User: The target is a DUF3168 domain-containing protein from Staphylococcaceae.

Target sequence: MTTELYLEDWLEIVRENLVVKLEGLVDEDKFFKFSVPDEMTDDELSPCVRINLADMRPNNWAGDEVIGYYYEFLIDVWHKDYHQAFVIGQHIQQALREMNFRQTSPVFDEDEDTDLYRDSRTYAGNILI

Starting minibinder: VSERRRLLRGFFGEIFGLLGKPGVSYETLRRRLEEIARRYREKFKSEKMKRIVKYSVRHVAFQLYLNELASQ

A model of the two together, with the target as the first chain:
């Protein structure tokens, strides 16, 4: 295993856990990391989830060596229905709370480039490298 | 639901469930984590899944440690 994938490996753990937790609400092929595919229509994107890095800072040391990071990530939910975007966001919050990640900012937004509603929130916690 | 997905659901449910058990000692939670890890380590064959299992177990171990420090 290569070291360049540590951050992406962590985002993949989050993605895989959400796929499991949101079964029946969001299709497995609608969980994206970093960006949503440009070729998908609004109908194909509702519902979908995007997971992105918001911040990562050293937060734990053993002497002068970093052993843990404060990790903050952004999770977007797009849905045709405002209430359903919120409901999916609540399920995501619960799933991440179980991993010891806390929601740090409630953000609701409408995507100006689509007719979809967006539930956008950040989550944070400490991870061991 | 694929077999991989079913295994992940069981695995994630068991390890993240350890973080929500008030009144259970750190020693007991660590023992349970190690037992779960041993049971699931042999169930996943792909390198991607092995990495997910490894790092998820390390994450939970770290969270249990941080919870124990906060309780002192």

Advisor: Every structure and outcome discussed here is a computed prediction, not a laboratory measurement.

User: The first swap is H59F. The binder's His59 touches target Trp10 and Phe101 and hydrogen-bonds to the Met99 backbone. True or false: the variant and the starting design are predicted to bind about equally?

Advisor: True, about equally. Phe59 gives up the hydrogen bond but lies against target Trp10, Met99, Phe101 and Ile127, so added hydrophobic contact may offset the loss. The starting design remains the parent sequence.

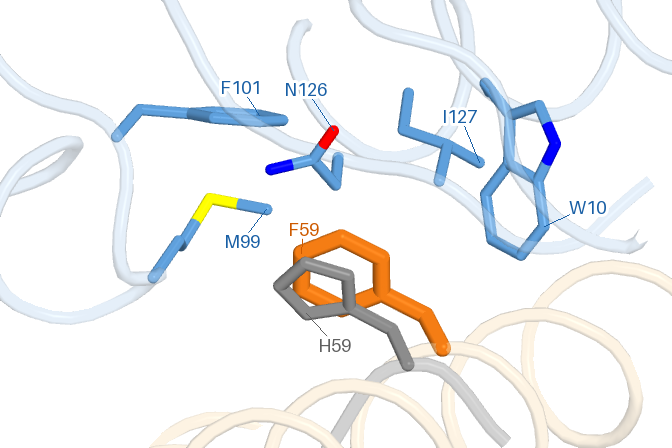
H59F beside target Trp10, Met99, Phe101 and Ile127, with the old side chain gray, the new one orange and target residues blue. Dashes in these pictures mark polar contacts in a single prediction; the text goes by what most predictions agree on, which may be fewer bonds.

User: Now H59F comes with L19I and Y55L. Binder Leu19, in a loop, touches target Met99 and Asn100, while Tyr55 only grazes target Ile13. Would this be a predicted step backward?

Advisor: No, a step forward, and this becomes the parent sequence. Ile19 keeps the same partners, Leu55 meets target Asp9, and Phe59 sits as in the previous variant. Since H59F alone changes little, the gain probably involves one or both of the other swaps.

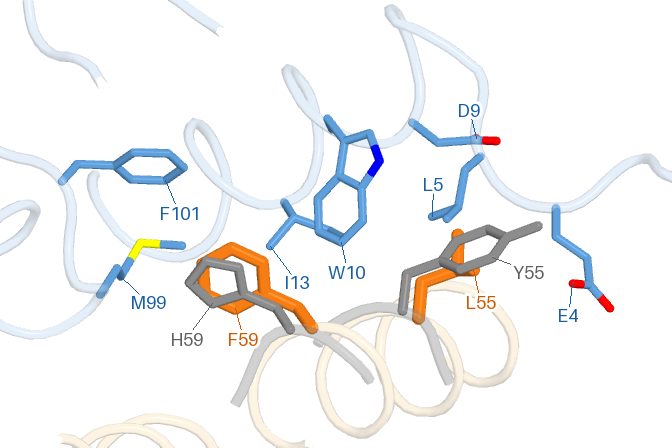
H59F and Y55L near target Asp9, Trp10, Ile13, Met99 and Phe101.

User: Evaluate F59Y with L66Q: a better, worse or equivalent predicted binder? Binder Phe59 occupies that hydrophobic patch, and Leu66 brushes target Asn60 and Asn126.

Advisor: A worse binder in the prediction. Tyr59 keeps the ring contacts and hydrogen-bonds to the target's Met99 backbone, Gln66 stays marginal, and binder Phe62 loses target Gly68. The bond may not repay burying a hydroxyl, though either swap could be responsible.

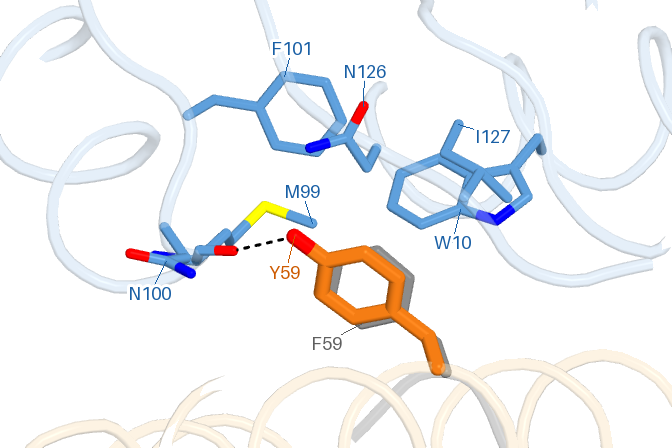
F59Y among target Trp10, Met99, Phe101 and Ile127.

User: Binder Leu8 rests against target Glu16, and Ile52 against target Ile13. Would an L8E, I52E variant be expected to bind more weakly than the parent sequence, or more strongly?

Advisor: Much more weakly, most likely, and the prediction finds no reliable placement for it. Both swaps put carboxylates near an acidic target helix carrying Glu12 and Glu16, so repulsion and lost hydrophobic contact are plausible causes.

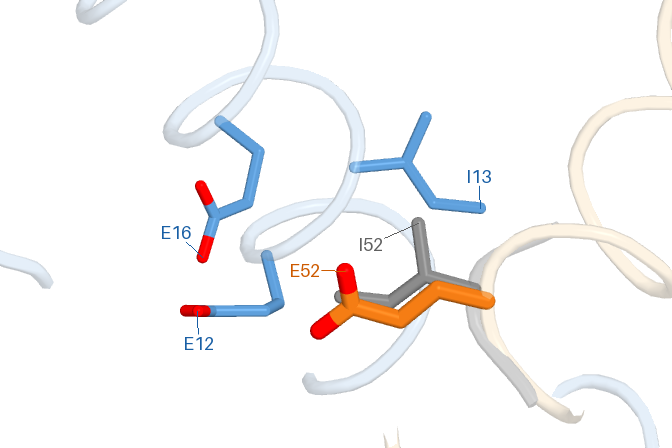
I52E, overlaid on the earlier design's pose, near target Glu12, Ile13 and Glu16.

User: Next are R9I, I19T and L55K. Binder Arg9 touches target Val20, hydrogen-bonds to its backbone and forms a salt bridge with Glu23. Ile19 meets target Met99 and Asn100, and Leu55 meets target Asp9. Should predicted binding rise or fall?

Advisor: Fall, and steeply. The binder's position becomes too uncertain to read contacts from. Making positions 19 and 55 polar may weaken the packing, but no single swap can be blamed.

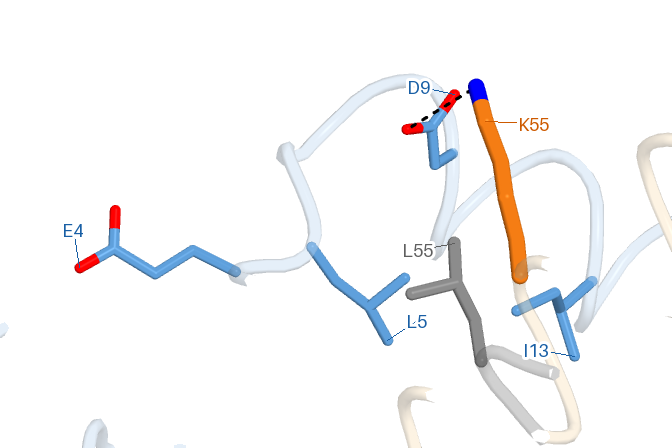
L55K near target Glu4, Leu5, Asp9 and Ile13.

User: Binder Tyr26, on the second helix, has no consistent contact with the target. Where does Y26E land relative to the parent sequence?

Advisor: Above it in predicted binding, so Y26E is carried forward. Glu26 makes no lasting contact either, although binder Arg58 now reaches target Leu128 and Phe62 reaches target Ile67. The effect seems indirect, and the contacts do not reveal its cause.

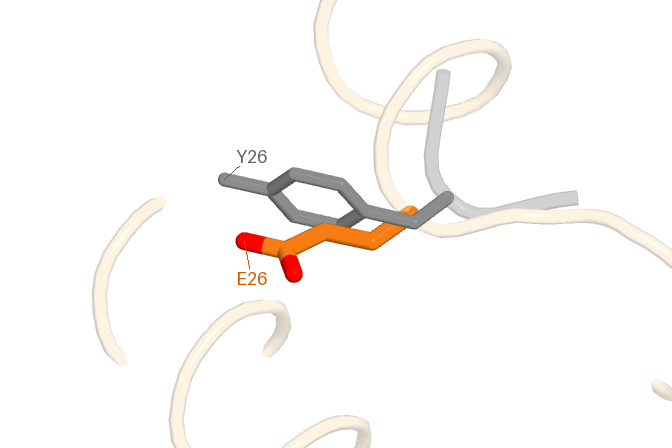
Y26E, with no target residue close enough to be drawn.

User: Binder Gln63 lies against target Asn100 and hydrogen-bonds both to it and to the Asn126 backbone. True or false: Q63R leaves predicted binding about the same?

Advisor: False; the variant is predicted to bind far worse, with no dependable docking arrangement. Glutamine's amide can both donate and accept hydrogen bonds. Arginine is longer, charged and only a donor, so it probably cannot reproduce that fit.

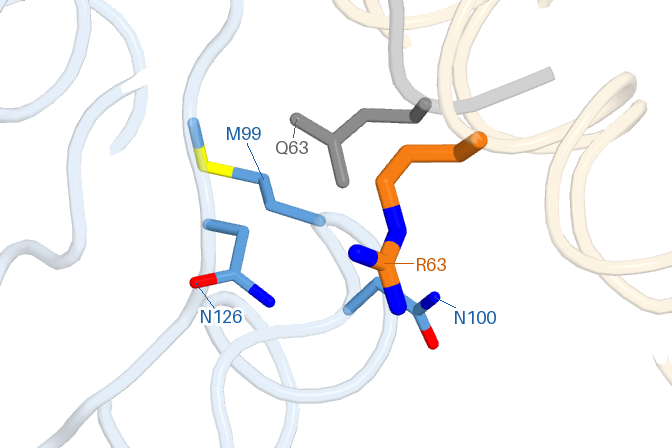
Q63R near target Met99, Asn100 and Asn126.

User: Binder Phe16, on the first helix, sits against target Asn17 and Met99. Would F16Y set predicted binding back?

Advisor: Yes, predicted binding worsens sharply. Tyr16 keeps both neighbors and hydrogen-bonds to target Asn17, but binder Arg58 and Phe62 lose their contacts with target Leu128 and Ile67, respectively. The site may accommodate a polar group poorly, even when it finds a partner.

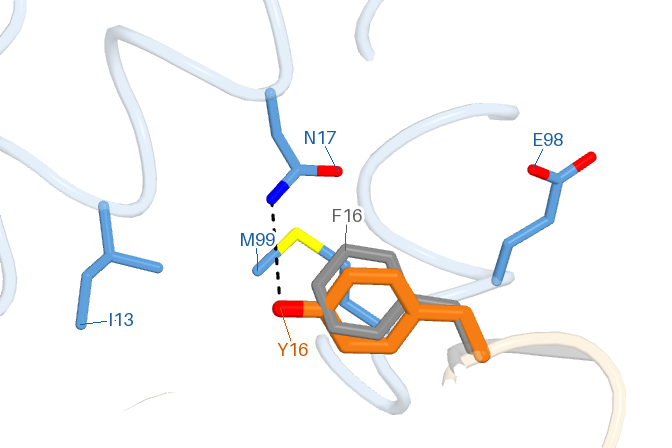
F16Y among target Ile13, Asn17, Glu98 and Met99.

User: Evaluate R5I with R58K: better, worse or equivalent? Binder Arg5 forms salt bridges with target Glu23 and Glu28, and Arg58 touches target Leu128.

Advisor: Better, by prediction, and both swaps join the parent sequence. Ile5 settles against target Val19 and Val20, while Lys58 stays on Leu128. Covering two valines may be worth more than salt bridges that compete with water, though the lysine could also contribute.

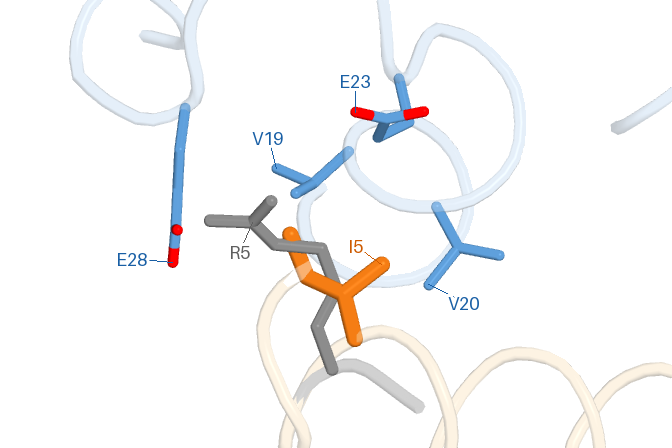
R5I near target Val19, Val20, Glu23 and Glu28.

User: Consider R9K, L66V and N67S. Binder Arg9 contacts target Val20 and Glu23, Leu66 touches target Asn126, and Asn67 hydrogen-bonds to target Asn100. Is the expected binding weaker or stronger?

Advisor: Weaker, most likely. Lys9 keeps target Val20 but loses the salt bridge, and Val66 and Ser67 hardly reach the target. Binder Phe59 and Phe62 also lose target Ile127 and Ile67, respectively. The shorter side chains may loosen this end of the third helix.

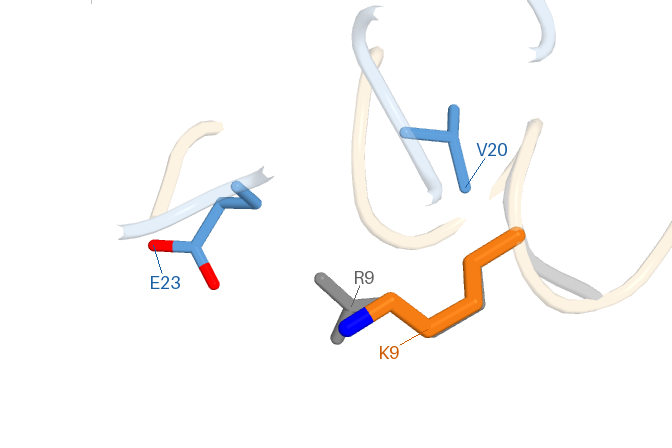
R9K beside target Val20 and Glu23.

User: What about F16Y, G23Q and F62Y? Binder Phe16 touches target Asn17, Glu98 and Met99, and Gly23 has no regular partner. Phe62 spans target Asn60, Ile67, Gly68, Asn126, Ile127 and Leu128. Would these raise or lower predicted binding?

Advisor: Lower it greatly. Tyr62 hydrogen-bonds to target Asn60 but loses Ile67 and Gly68, Tyr16 loses target Glu98, and Gln23 stays clear of the target. F16Y is already costly alone, so this says little about the other two swaps.

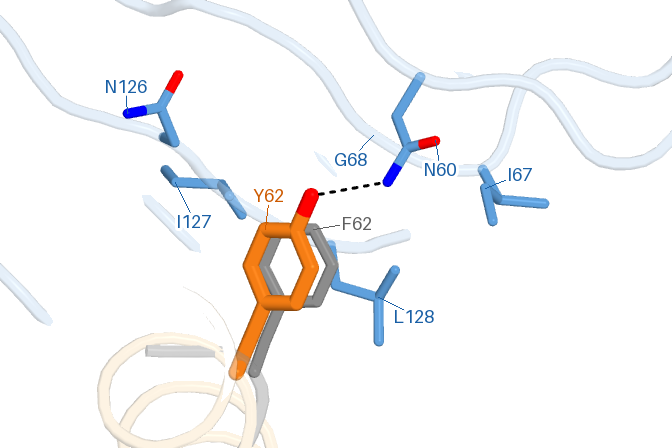
F62Y among target Asn60, Ile67, Gly68, Asn126, Ile127 and Leu128.

User: Where does R9D with F16G land in predicted binding? Binder Arg9 pairs with target Glu23 and touches Val20, while Phe16 covers target Asn17, Glu98 and Met99.

Advisor: Far below the parent sequence, with no trustworthy bound structure. Glycine removes the ring and tends to destabilize helices, while aspartate would put a negative charge near target Glu23. Either could contribute.

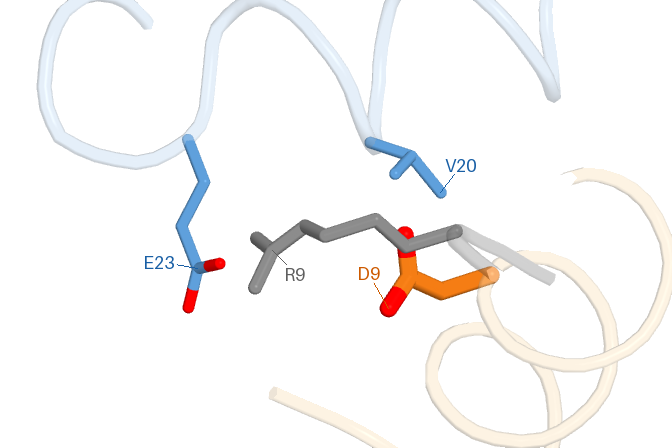
R9D near target Val20 and Glu23.

User: R9L and Q63N replace that same binder arginine and the glutamine bonded to target Asn100 and Asn126. True or false: predicted binding roughly matches the parent sequence?

Advisor: False; it is predicted to be far worse. Leu9 touches target Val20 and Lys21, without the salt bridge. Asn63 still bonds to target Asn100 but misses the Asn126 backbone, and binder Asn67 loses its bond to Asn100. The amide at 63 may need glutamine's reach, though R9L clouds that reading.

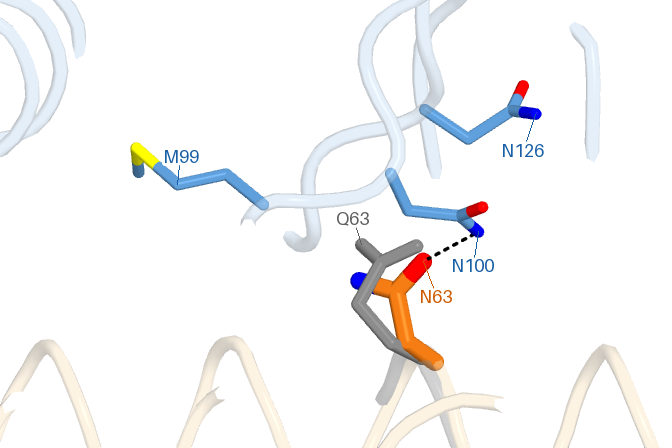
Q63N near target Met99, Asn100 and Asn126.

User: R9K, Q63R and L66D change binder Arg9, by target Val20 and Glu23, along with Gln63 and Leu66, which both contact target Asn126. Is that a predicted step backward?

Advisor: Yes, a large one, and the modelled binder shifts position. Asp66 hydrogen-bonds to target Asn126, but Arg63 only skims Asn126 and Ile127, and Lys9 keeps just target Val20. Binder Phe62 loses target Asn60 and Ile67. Given its effect alone, Q63R could account for the drop.

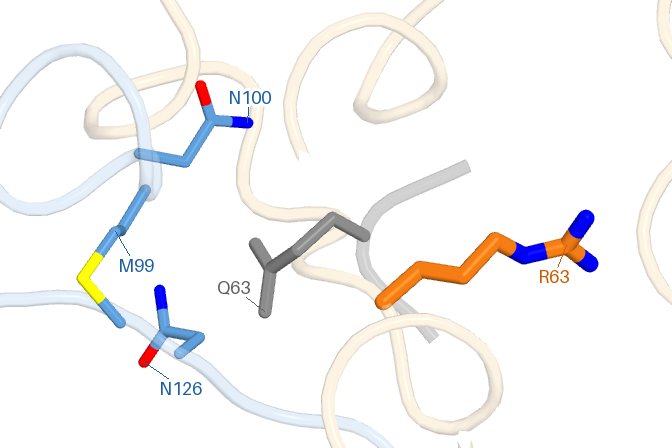
Q63R with target Met99, Asn100 and Asn126.

User: Evaluate F16R with I52Y: better, worse or equivalent? Binder Phe16 sits by target Asn17, Glu98 and Met99, and Ile52 now rests against target Glu16.

Advisor: A far worse predicted binder, whose placement is unresolved. Arginine might seem to suit target Glu98, but it sacrifices the nonpolar ring beside Met99. Tyrosine may also crowd the target helix, and the two effects cannot be separated.

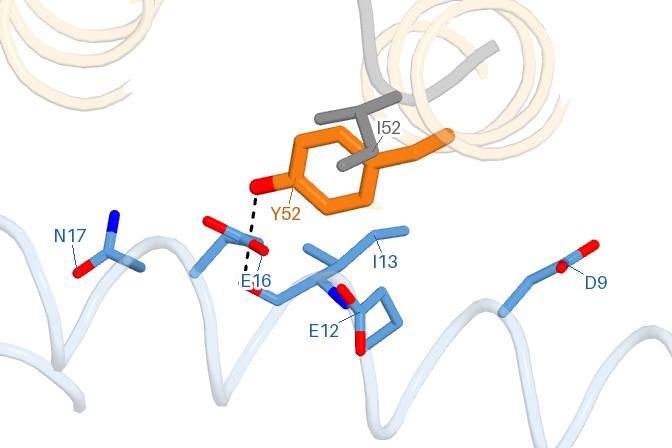
I52Y near target Asp9, Glu12, Ile13, Glu16 and Asn17.

User: Now R9K, F16Y and L55Y. Binder Arg9 and Phe16 have the contacts just described, and Leu55 now lies against target Tyr6, Asp9 and Trp10. Weaker or stronger in the prediction?

Advisor: Much weaker, most likely. Tyr55 keeps target Asp9 but trades the aromatic residues for Ile13, Tyr16 retains only target Met99, and Lys9 only target Val20. Binder Ile5 also leaves both target valines. F16Y may be sufficient to explain the result.

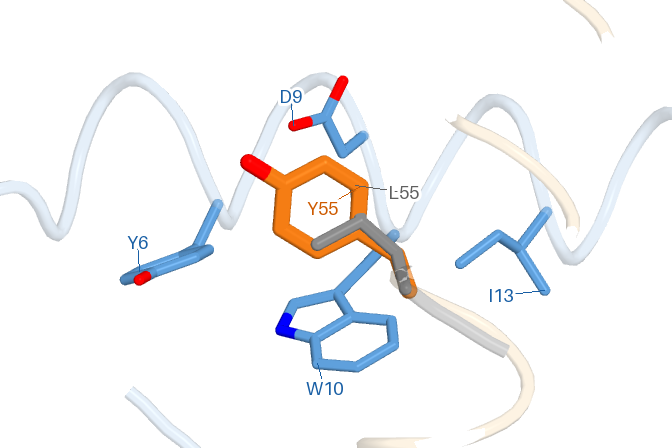
L55Y near target Tyr6, Asp9, Trp10 and Ile13.

User: Binder Arg4 forms salt bridges with target Glu16 and Glu28, Phe12 touches target Glu16 and Asn17, and Leu66 touches target Asn126. Would R4K, F12Y and L66V raise or lower predicted binding?

Advisor: Lower it, most likely. Lys4 and Tyr12 keep the same partners, but Val66 makes only glancing contact. Binder Lys48 loses its salt bridge to target Glu16, and Phe62 loses target Asn60. Both variants containing L66V decline, which hints that leucine's length helps, without isolating it.

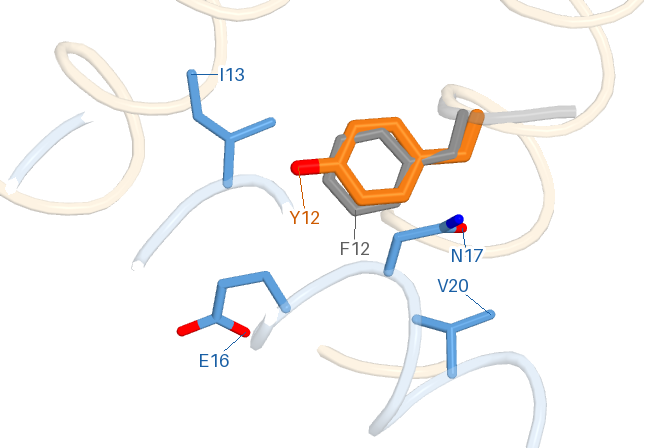
F12Y among target Ile13, Glu16, Asn17 and Val20.

User: Where does F16Q land, replacing the binder ring that contacts target Asn17, Glu98 and Met99?

Advisor: Far below the parent sequence in predicted binding. Gln16 hydrogen-bonds to target Glu98 but gives up the ring's packing, and binder Ile19 loses target Met99 and Asn100. As with tyrosine, a new hydrogen bond seems a poor substitute for a wholly nonpolar side chain here.

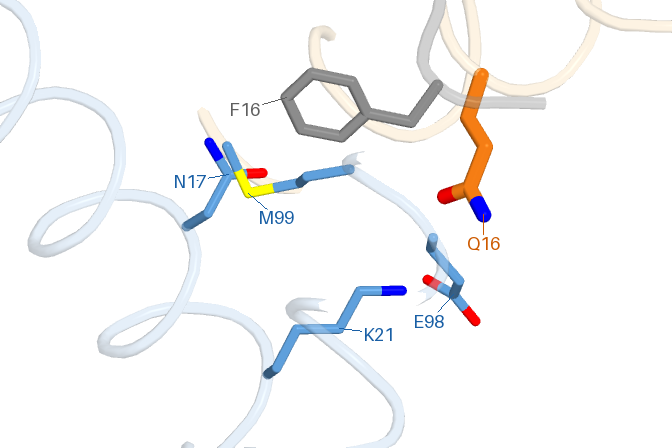
F16Q near target Asn17, Lys21, Glu98 and Met99.

User: R9A removes the binder side chain that touches target Val20 and pairs with Glu23. True or false: the variant and the parent sequence are predicted to bind about equally?

Advisor: True, about equally, and the parent sequence stays. Ala9 scarcely reaches target Val20 and forms no salt bridge, so that bridge appears dispensable. The earlier declines involving position 9 probably owe more to the accompanying swaps, or to the particular replacement, than to losing arginine.

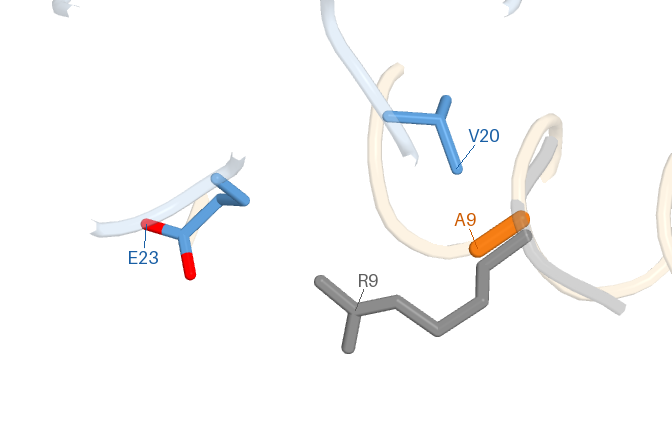
R9A beside target Val20 and Glu23.

User: Which design comes out best overall?

Advisor: The one carrying R5I, L19I, Y26E, Y55L, R58K and H59F. It has a confidently modelled interface and is predicted to bind far better than the starting design.

Final sequence: VSERIRLLRGFFGEIFGLIGKPGVSEETLRRRLEEIARRYREKFKSEKMKRIVKLSVKFVAFQLYLNELASQ

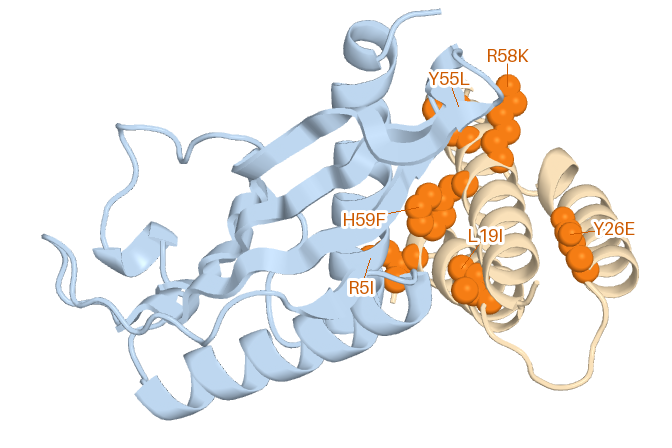
The final complex, with the target pale blue, the binder pale orange and side chains that differ from the start as orange spheres.

User: What does this target want from a binder?

Advisor: The predictions most clearly favor keeping binder Phe16, a nonpolar ring against target Asn17, Glu98 and Met99, and Gln63, an amide long enough to link target Asn100 and the Asn126 backbone. Single swaps at either position sharply reduce predicted binding.

Around these, they favor hydrophobic binder side chains, though the evidence comes mostly from combined swaps. Ile5 covers target Val19 and Val20, Ile19 meets Met99 and Asn100, and Leu55 meets Tyr6, Asp9 and Trp10. Phe59 lies by target Phe101 and Ile127, Phe62 spreads across the target's strands, and Leu66 and Asn67 support that end of the helix.

Facing the target's acidic helix, the favored design has nonpolar Leu8, Phe12 and Ile52, with Arg4, Lys48 and Arg51 supplying salt bridges. Binder position 9 tolerates alanine, and Glu26 helps for reasons that remain unclear.

The predictions argue against acidic binder residues facing target Glu12 and Glu16, against replacing the glutamine at 63, and against adding polar groups at hydrophobic contacts just to gain a hydrogen bond, above all at position 16.